MraZ is a bacterial transcriptional regulator, here from an unclassified Lentisphaerota organism. The site on it combines a short helix, nearby loops and the start of the chain.

Target sequence, possibly one domain of the protein: MRFNGQNKCTLDANGRIKLPPYMMFAFGTTGNQGVVFYCLPEGCIAIFPVEQWEVYCRQMDSESDMVLADPAQRRQRRRIGAMSQSDVISNQGRVTLPTSMREFFGFEAGDEMMIVGARTWVEVWKVEDWEREMKAMGESEPGRA

Starting 91-residue minibinder: MLTNQEAMDIFDEEVENGGALSPEELEELLARLEDSGEYANFKPSQFSEEFLEESYEWFRRERARSRNPARILFFSFMVRYLARLLAEKRQ

Backbone model:
């Protein structure tokens, strides 16, 4: 199963969101309920299945055999390690967004959030930030009215 | 001869975008994925009964709102699958 669609939710007092049922089952299709949170520079928290995160990490690891000599490679590895965090989805379809990531993006209890499918991962945005991103995507497409 | 991963990728593309396969081809792909267990192989213990009931109703509503044949087939599969999981959970 792939992650698709958009669903609104509210960030609760404990920093949790409820995944729509489709996404909950999509995370479980690999037989693993583990997830990795990662901060994307566009202003959202990405949620990866652990197996997909491992694919991404293996691709990065295979790009250079000179990683200690390359400052850009060291910076990227540092970002991956410092801005990612592992967790497990509850049997009720809730995930707790890491406190440090919520603080980083200014996500607060009671905020309206948008859960967005990105085919092989999920993204969590504040609704107003997502609306800005959608507008930017629409403006870049030829033939838009 | 397709691998199970290739079959899953093709069916997932149809659920997302639609229009490339006939209803018969979609049904054959879904049946193959169901038989392999790779598309859905959950245990009742992975989810609370309340979550399974909520999910059953969610997929029913989304099926009613869907127009893409692959999405309708997928949601119909999930509705039947969750009914079975609920029956097993309640034993």
């Amino acid at each position: 199963m792939r992650f698709n669609g958009q669903n609104k939710c509210t960030l609760d007092a404990n920093g949790r969101i409820k995944l729509p049922p489709y996404m909950m089952f999509a995370f479980g299709t690999t037989g693993n309920q583990g997830v990795v949170f990662y901060c994307l520079p566009e202003g959202c928290i990405a949620i990866f299945p652990v197996e997909q995160w491992e694919v991404y990490c293996r691709q990065m690891d295979s790009e250079s055999d000179m990683v200690l000599a390359d400052p850009a490679q060291r910076r990227q590895r540092r970002r991956i390690g410092a801005m990612s965090q592992s967790d497990v989805i509850s049997n009720q379809g809730r995930v707790t967004l890491p406190t440090s990531m919520r603080e980083f993006f200014g996500f607060e209890a009671g905020d309206e959030m948008m859960i967005v499918g990105a085919r092989t991962w999920v993204e969590v945005w504040k609704v107003e930030d997502w609306e800005r991103e959608m507008k930017a995507m629409g403006e870049s497409e030829p033939g838009r009215a | 001869m397709l691998t199970n991963q290739e079959a899953m990728d093709i069916f997932d593309e149809e659920v997302e975008n639609g229009g490339a396969l006939s209803p018969e081809e979609l049904e054959e792909l879904l049946a193959r994925l169901e038989d392999s267990g790779e598309y859905a192989n959950f245990k009742p213990s992975q989810f609370s009964e309340e979550f399974l009931e909520e999910s059953y109703e969610w997929f029913r509503r989304e099926r009613a709102r869907s127009r893409n044949p692959a999405r309708i087939l997928f949601f119909s599969f999930m509705v039947r699958y969750l009914a079975r999981l609920l029956a097993e959970k309640r034993q």

All structures and binding effects here are model predictions, not experimental findings. Each step mutates the running best, initially the starting binder, and only improvements carry forward.

## Step 1: Glu16Val/Phe51Trp

Problem: What does Glu16Val/Phe51Trp do in binder helices 1 and 3?

Solution: The pair underperforms in silico. Glu16 originally forms salt bridges with target Arg2 and Arg119, while Phe51 meets target Met24, Phe25 and Gln92. The variant cannot be placed reliably; lost charge or added bulk could be responsible.

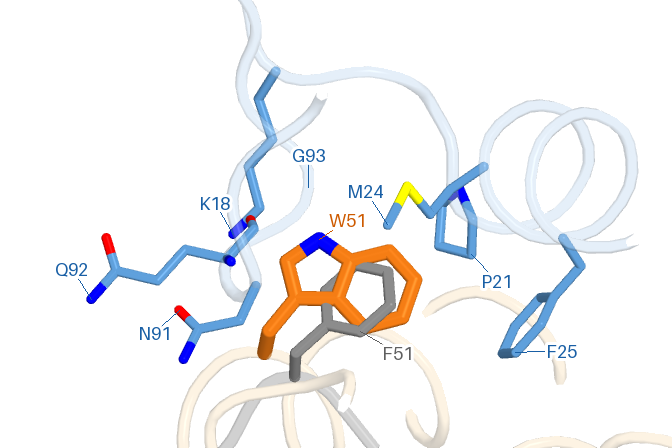
Phe51Trp near target Met24, Phe25 and Gln92, with the old side chain gray, the new orange and target residues blue. Dashes in these pictures mark polar contacts in a single prediction; a bond that most other predictions lack is treated as absent in the text.

## Step 2: Phe47His

Problem: How does Phe47His fare in the binder's loop?

Solution: It is predicted to bind far more weakly. Phe47 rests against target Phe25, whereas histidine leaves the binding geometry uncertain. Its smaller, more polar ring probably suits this hydrophobic surface poorly.

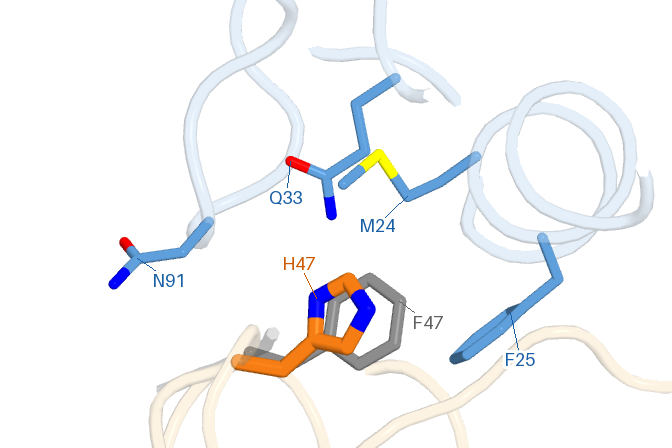
Phe47His overlaid on the earlier pose, near target Met24 and Phe25.

## Step 3: Ser55Val

Problem: What follows from Ser55Val in helix 3?

Solution: It is predicted to destabilize the complex greatly. Serine nestles against target Pro21 and Phe25. With valine no dependable arrangement emerges, suggesting too little room for a branched side chain.

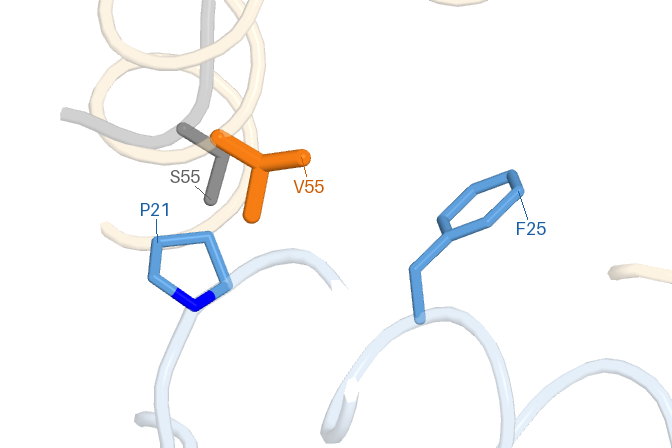
Ser55Val beside target Pro21 and Phe25.

## Step 4: Phe51Ile

Problem: What about Phe51Ile in the same helix?

Solution: Predicted binding is about unchanged. Isoleucine keeps contact with target Met24 and Gln92 but loses Phe25. New contacts from binder Gln46 and Phe47 to target Gly31 and Gln33 may compensate.

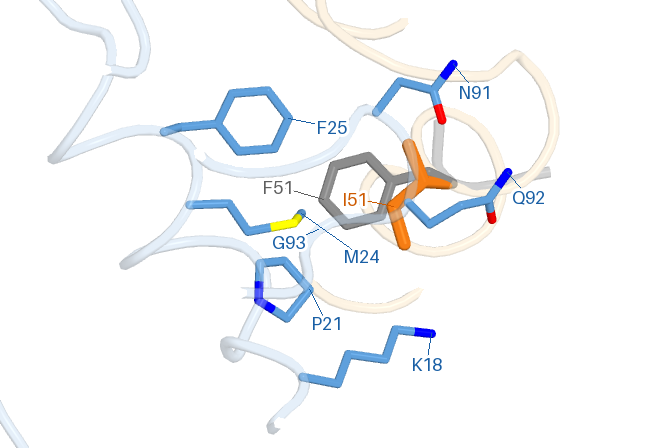
Phe51Ile near target Met24, Phe25 and Gln92.

## Step 5: Asp12Trp

Problem: How does helix 1 respond to Asp12Trp?

Solution: The variant performs comparably in silico. Tryptophan still lies against target Met1 and Arg2 but gives up aspartate's hydrogen bond to the Met1 backbone, so that bond appears dispensable.

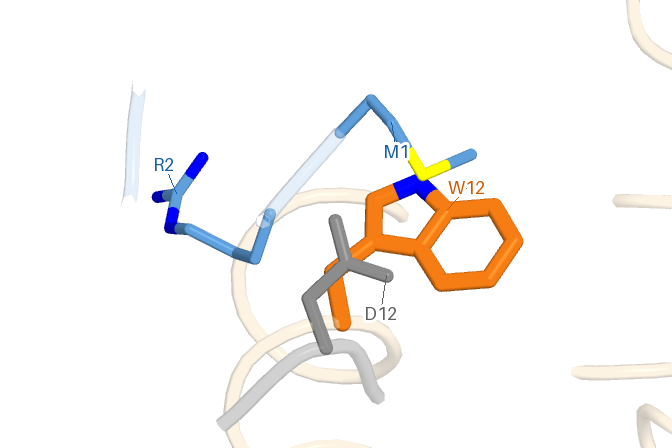
Asp12Trp beside target Met1 and Arg2.

## Step 6: Glu16Asp

Problem: What happens when Glu16Asp shortens a helix 1 acid?

Solution: Modelled binding holds roughly steady. Aspartate keeps the salt bridge to target Arg2 and trades the one to Arg119 for a hydrogen bond to target Asn4, apparently an even exchange.

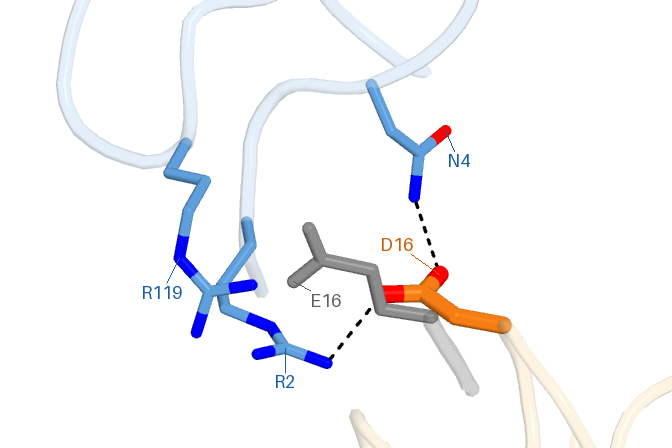
Glu16Asp with target Arg2, Asn4 and Arg119.

## Step 7: Ile10Leu/Ser55Leu

Problem: What comes of Ile10Leu/Ser55Leu in helices 1 and 3?

Solution: Much weaker binding is predicted, with no trustworthy placement. Ile10 has no stable target contact to lose. Crowding of target Pro21 and Phe25 by Leu55 would echo the valine result, though neither mutation is tested alone.

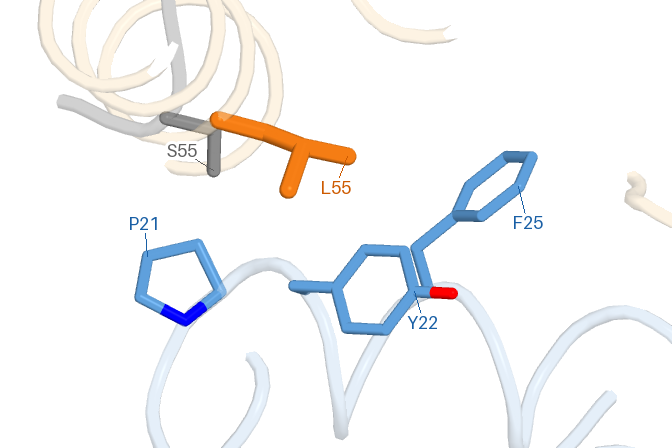
Ser55Leu near target Pro21, Tyr22 and Phe25.

## Step 8: Phe42Ser

Problem: What is the effect of the loop mutation Phe42Ser?

Solution: It roughly matches the running best in silico. Phenylalanine covers target Phe25, Gly28 and Thr29; serine only grazes Thr29 and Thr30. The binder shifts, and its Asn4, Glu38 and Tyr39 gain contacts that may offset the losses.

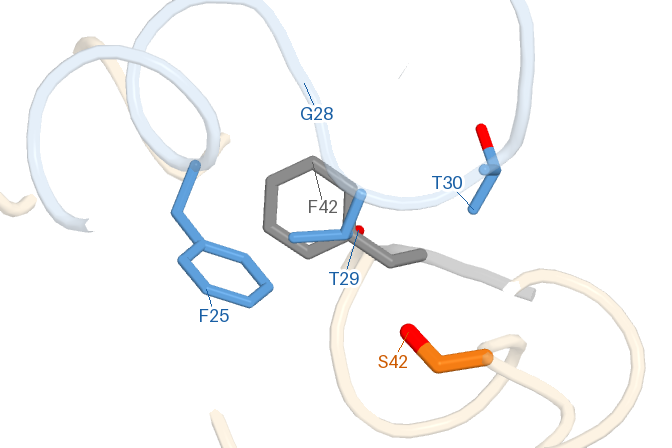
Phe42Ser with target Phe25, Gly28, Thr29 and Thr30.

## Step 9: Phe47Leu/Phe74Ile

Problem: How does Phe47Leu/Phe74Ile, in the loop and helix 4, compare?

Solution: It underperforms severely in silico. The original rings touch target Phe25 and Met1, respectively. Without them the binder's position is uncertain, and the two effects cannot be separated.

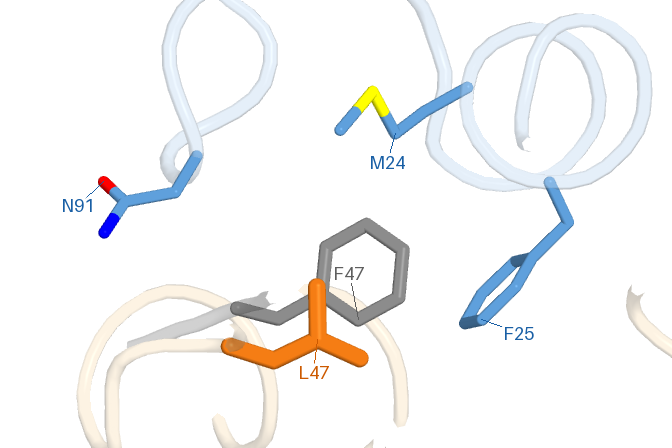
Phe47Leu near target Met24, Phe25 and Asn91.

## Step 10: Phe74Leu

Problem: What does Phe74Leu do in helix 4?

Solution: It is predicted to bind more tightly and becomes the running best. Phenylalanine contacts target Met1, whereas leucine brushes target Tyr22. Binder Phe75 now also meets Tyr22, so the smaller side chain may let its neighbor settle against that ring.

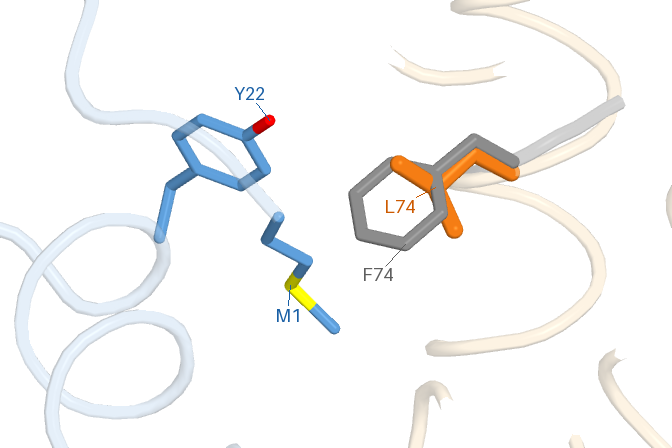
Phe74Leu with target Met1 and Tyr22.

## Step 11: Glu16Arg

Problem: What results from Glu16Arg in helix 1?

Solution: The mutation is predicted to destabilize the complex. Salt bridges to target Arg2 and Arg119 give way to a positive charge beside Arg119, and binder Glu13 loses its bridge to Arg2. Repulsion is the likely cause.

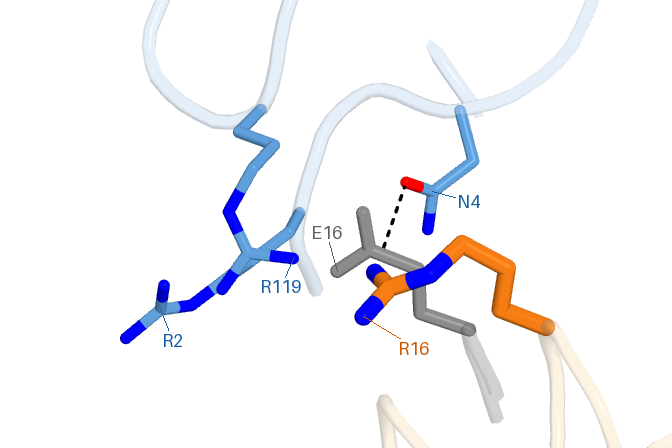
Glu16Arg near target Arg2, Asn4 and Arg119.

## Step 12: Phe47Tyr/Tyr81Gln

Problem: How does Phe47Tyr/Tyr81Gln fare in the loop and helix 4?

Solution: It greatly outperforms the running best in silico, and both mutations carry forward. Tyr47 retains phenylalanine's contacts with target Met24 and Phe25, while position 81 has no lasting target contact before or after. Binder Gln46, Ser48 and Phe51 gain contacts with target Gln33, Asn91 and Lys18, respectively. The loop may seat better, but neither mutation can be credited alone.

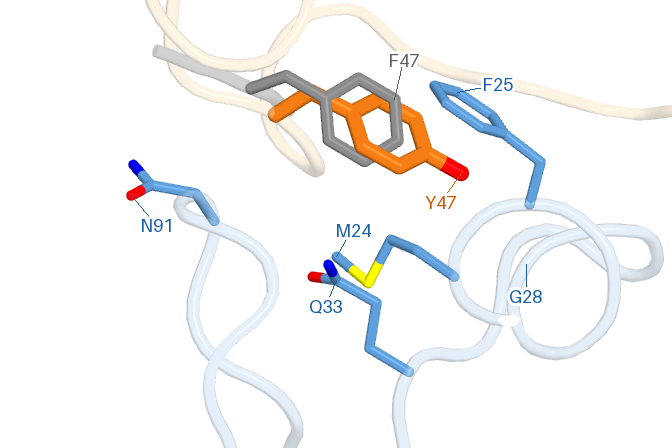
Phe47Tyr with target Met24, Phe25, Gln33 and Asn91.

## Step 13: Asn41Thr/Tyr47Asp

Problem: What happens with the loop pair Asn41Thr/Tyr47Asp?

Solution: Predicted binding is far weaker. Position 41 loses its backbone hydrogen bond to target Thr29, and position 47 leaves target Met24 and Phe25, merely skimming Asn91. Either change could unseat the loop.

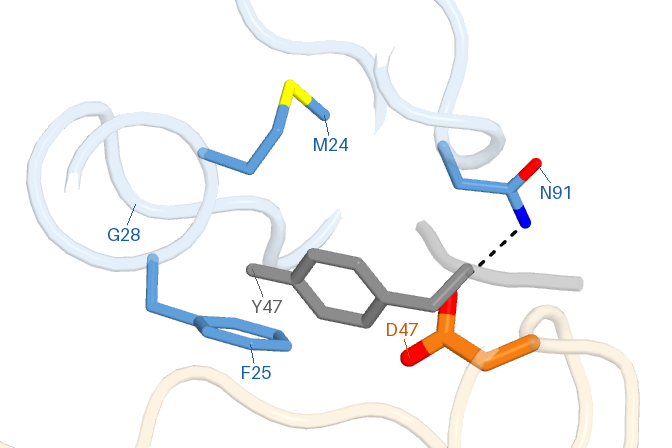
Tyr47Asp near target Met24, Phe25 and Asn91.

## Step 14: Met78Gln

Problem: What does Met78Gln bring to helix 4?

Solution: Strong destabilization of the complex is predicted. Methionine spans target Met1 and Phe25, while glutamine yields no reliable arrangement. A polar amide probably fits poorly between these greasy side chains.

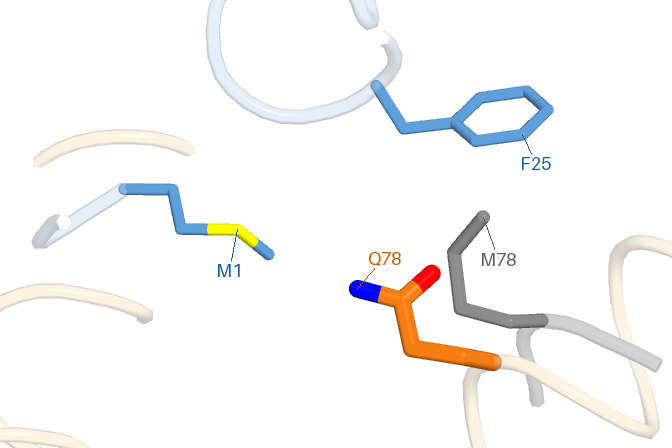
Met78Gln beside target Met1 and Phe25.

## Step 15: Asn41Trp

Problem: How does the loop respond to Asn41Trp?

Solution: The variant underperforms by a wide margin in silico. Asparagine's backbone hydrogen bond to target Thr29 disappears, tryptophan finds no consistent partner, and binder Phe42 loses target Gly28 and Thr29. Asparagine may support the loop's shape.

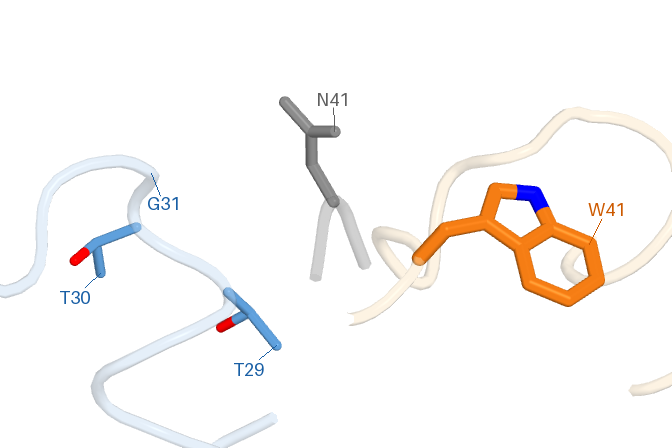
Asn41Trp near target Thr29, Thr30 and Gly31.

## Step 16: Glu54Asp/Met78Glu

Problem: What follows from Glu54Asp/Met78Glu in helices 3 and 4?

Solution: The pair is predicted to bind far more weakly, with its placement unresolved. Shortening Glu54 may break its salt bridge to target Lys18. Glu78 would put charge against target Met1 and Phe25, where glutamine already fares poorly, but both mutations may contribute.

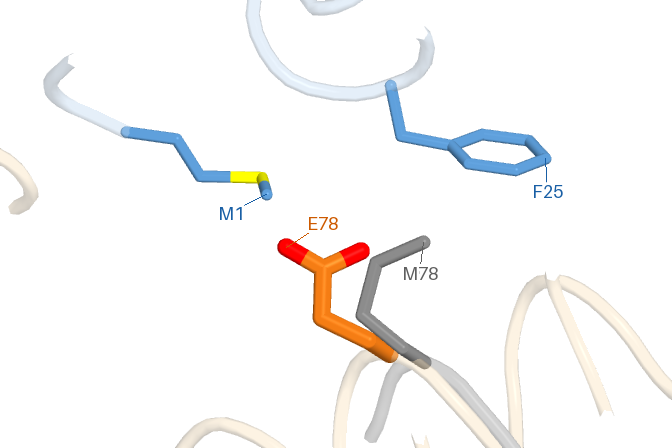
Met78Glu overlaid on the earlier pose, beside target Met1 and Phe25.

## What this target wants

The overall best design carries Phe47Tyr/Phe74Leu/Tyr81Gln and far outperforms the start in silico, with a confidently modelled interface.

Its sequence: MLTNQEAMDIFDEEVENGGALSPEELEELLARLEDSGEYANFKPSQYSEEFLEESYEWFRRERARSRNPARILLFSFMVRQLARLLAEKRQ

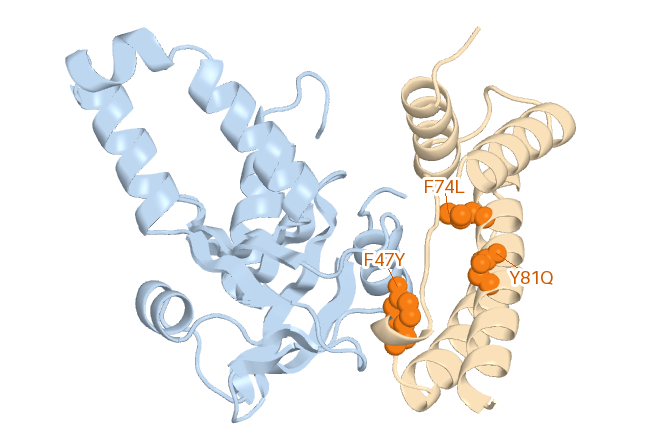
The final complex, with the target pale blue, the binder pale orange and the Phe47Tyr/Phe74Leu/Tyr81Gln side chains as orange spheres.

The predictions favor hydrophobic cover over target Pro21, Tyr22, Met24 and Phe25, supplied by binder Tyr47, Phe51, Trp58, Phe59, Phe75, Met78 and Leu82. They prefer a six-membered aromatic ring at binder position 47, a small residue at 55, a nonpolar one at 78 and leucine at 74, which touches target Met1 in the final model.

Around that core, they favor binder acids at 13 and 16 facing target Arg2 and Arg119, binder Glu54 facing target Lys18, and binder Asn41 beside target Thr29. Binder positions 12, 42 and 51 each tolerate a substitution. The changes to avoid are positive charge at 16, tryptophan at 41, histidine and probably aspartate or leucine at 47, bulk at 55 and polarity at 78.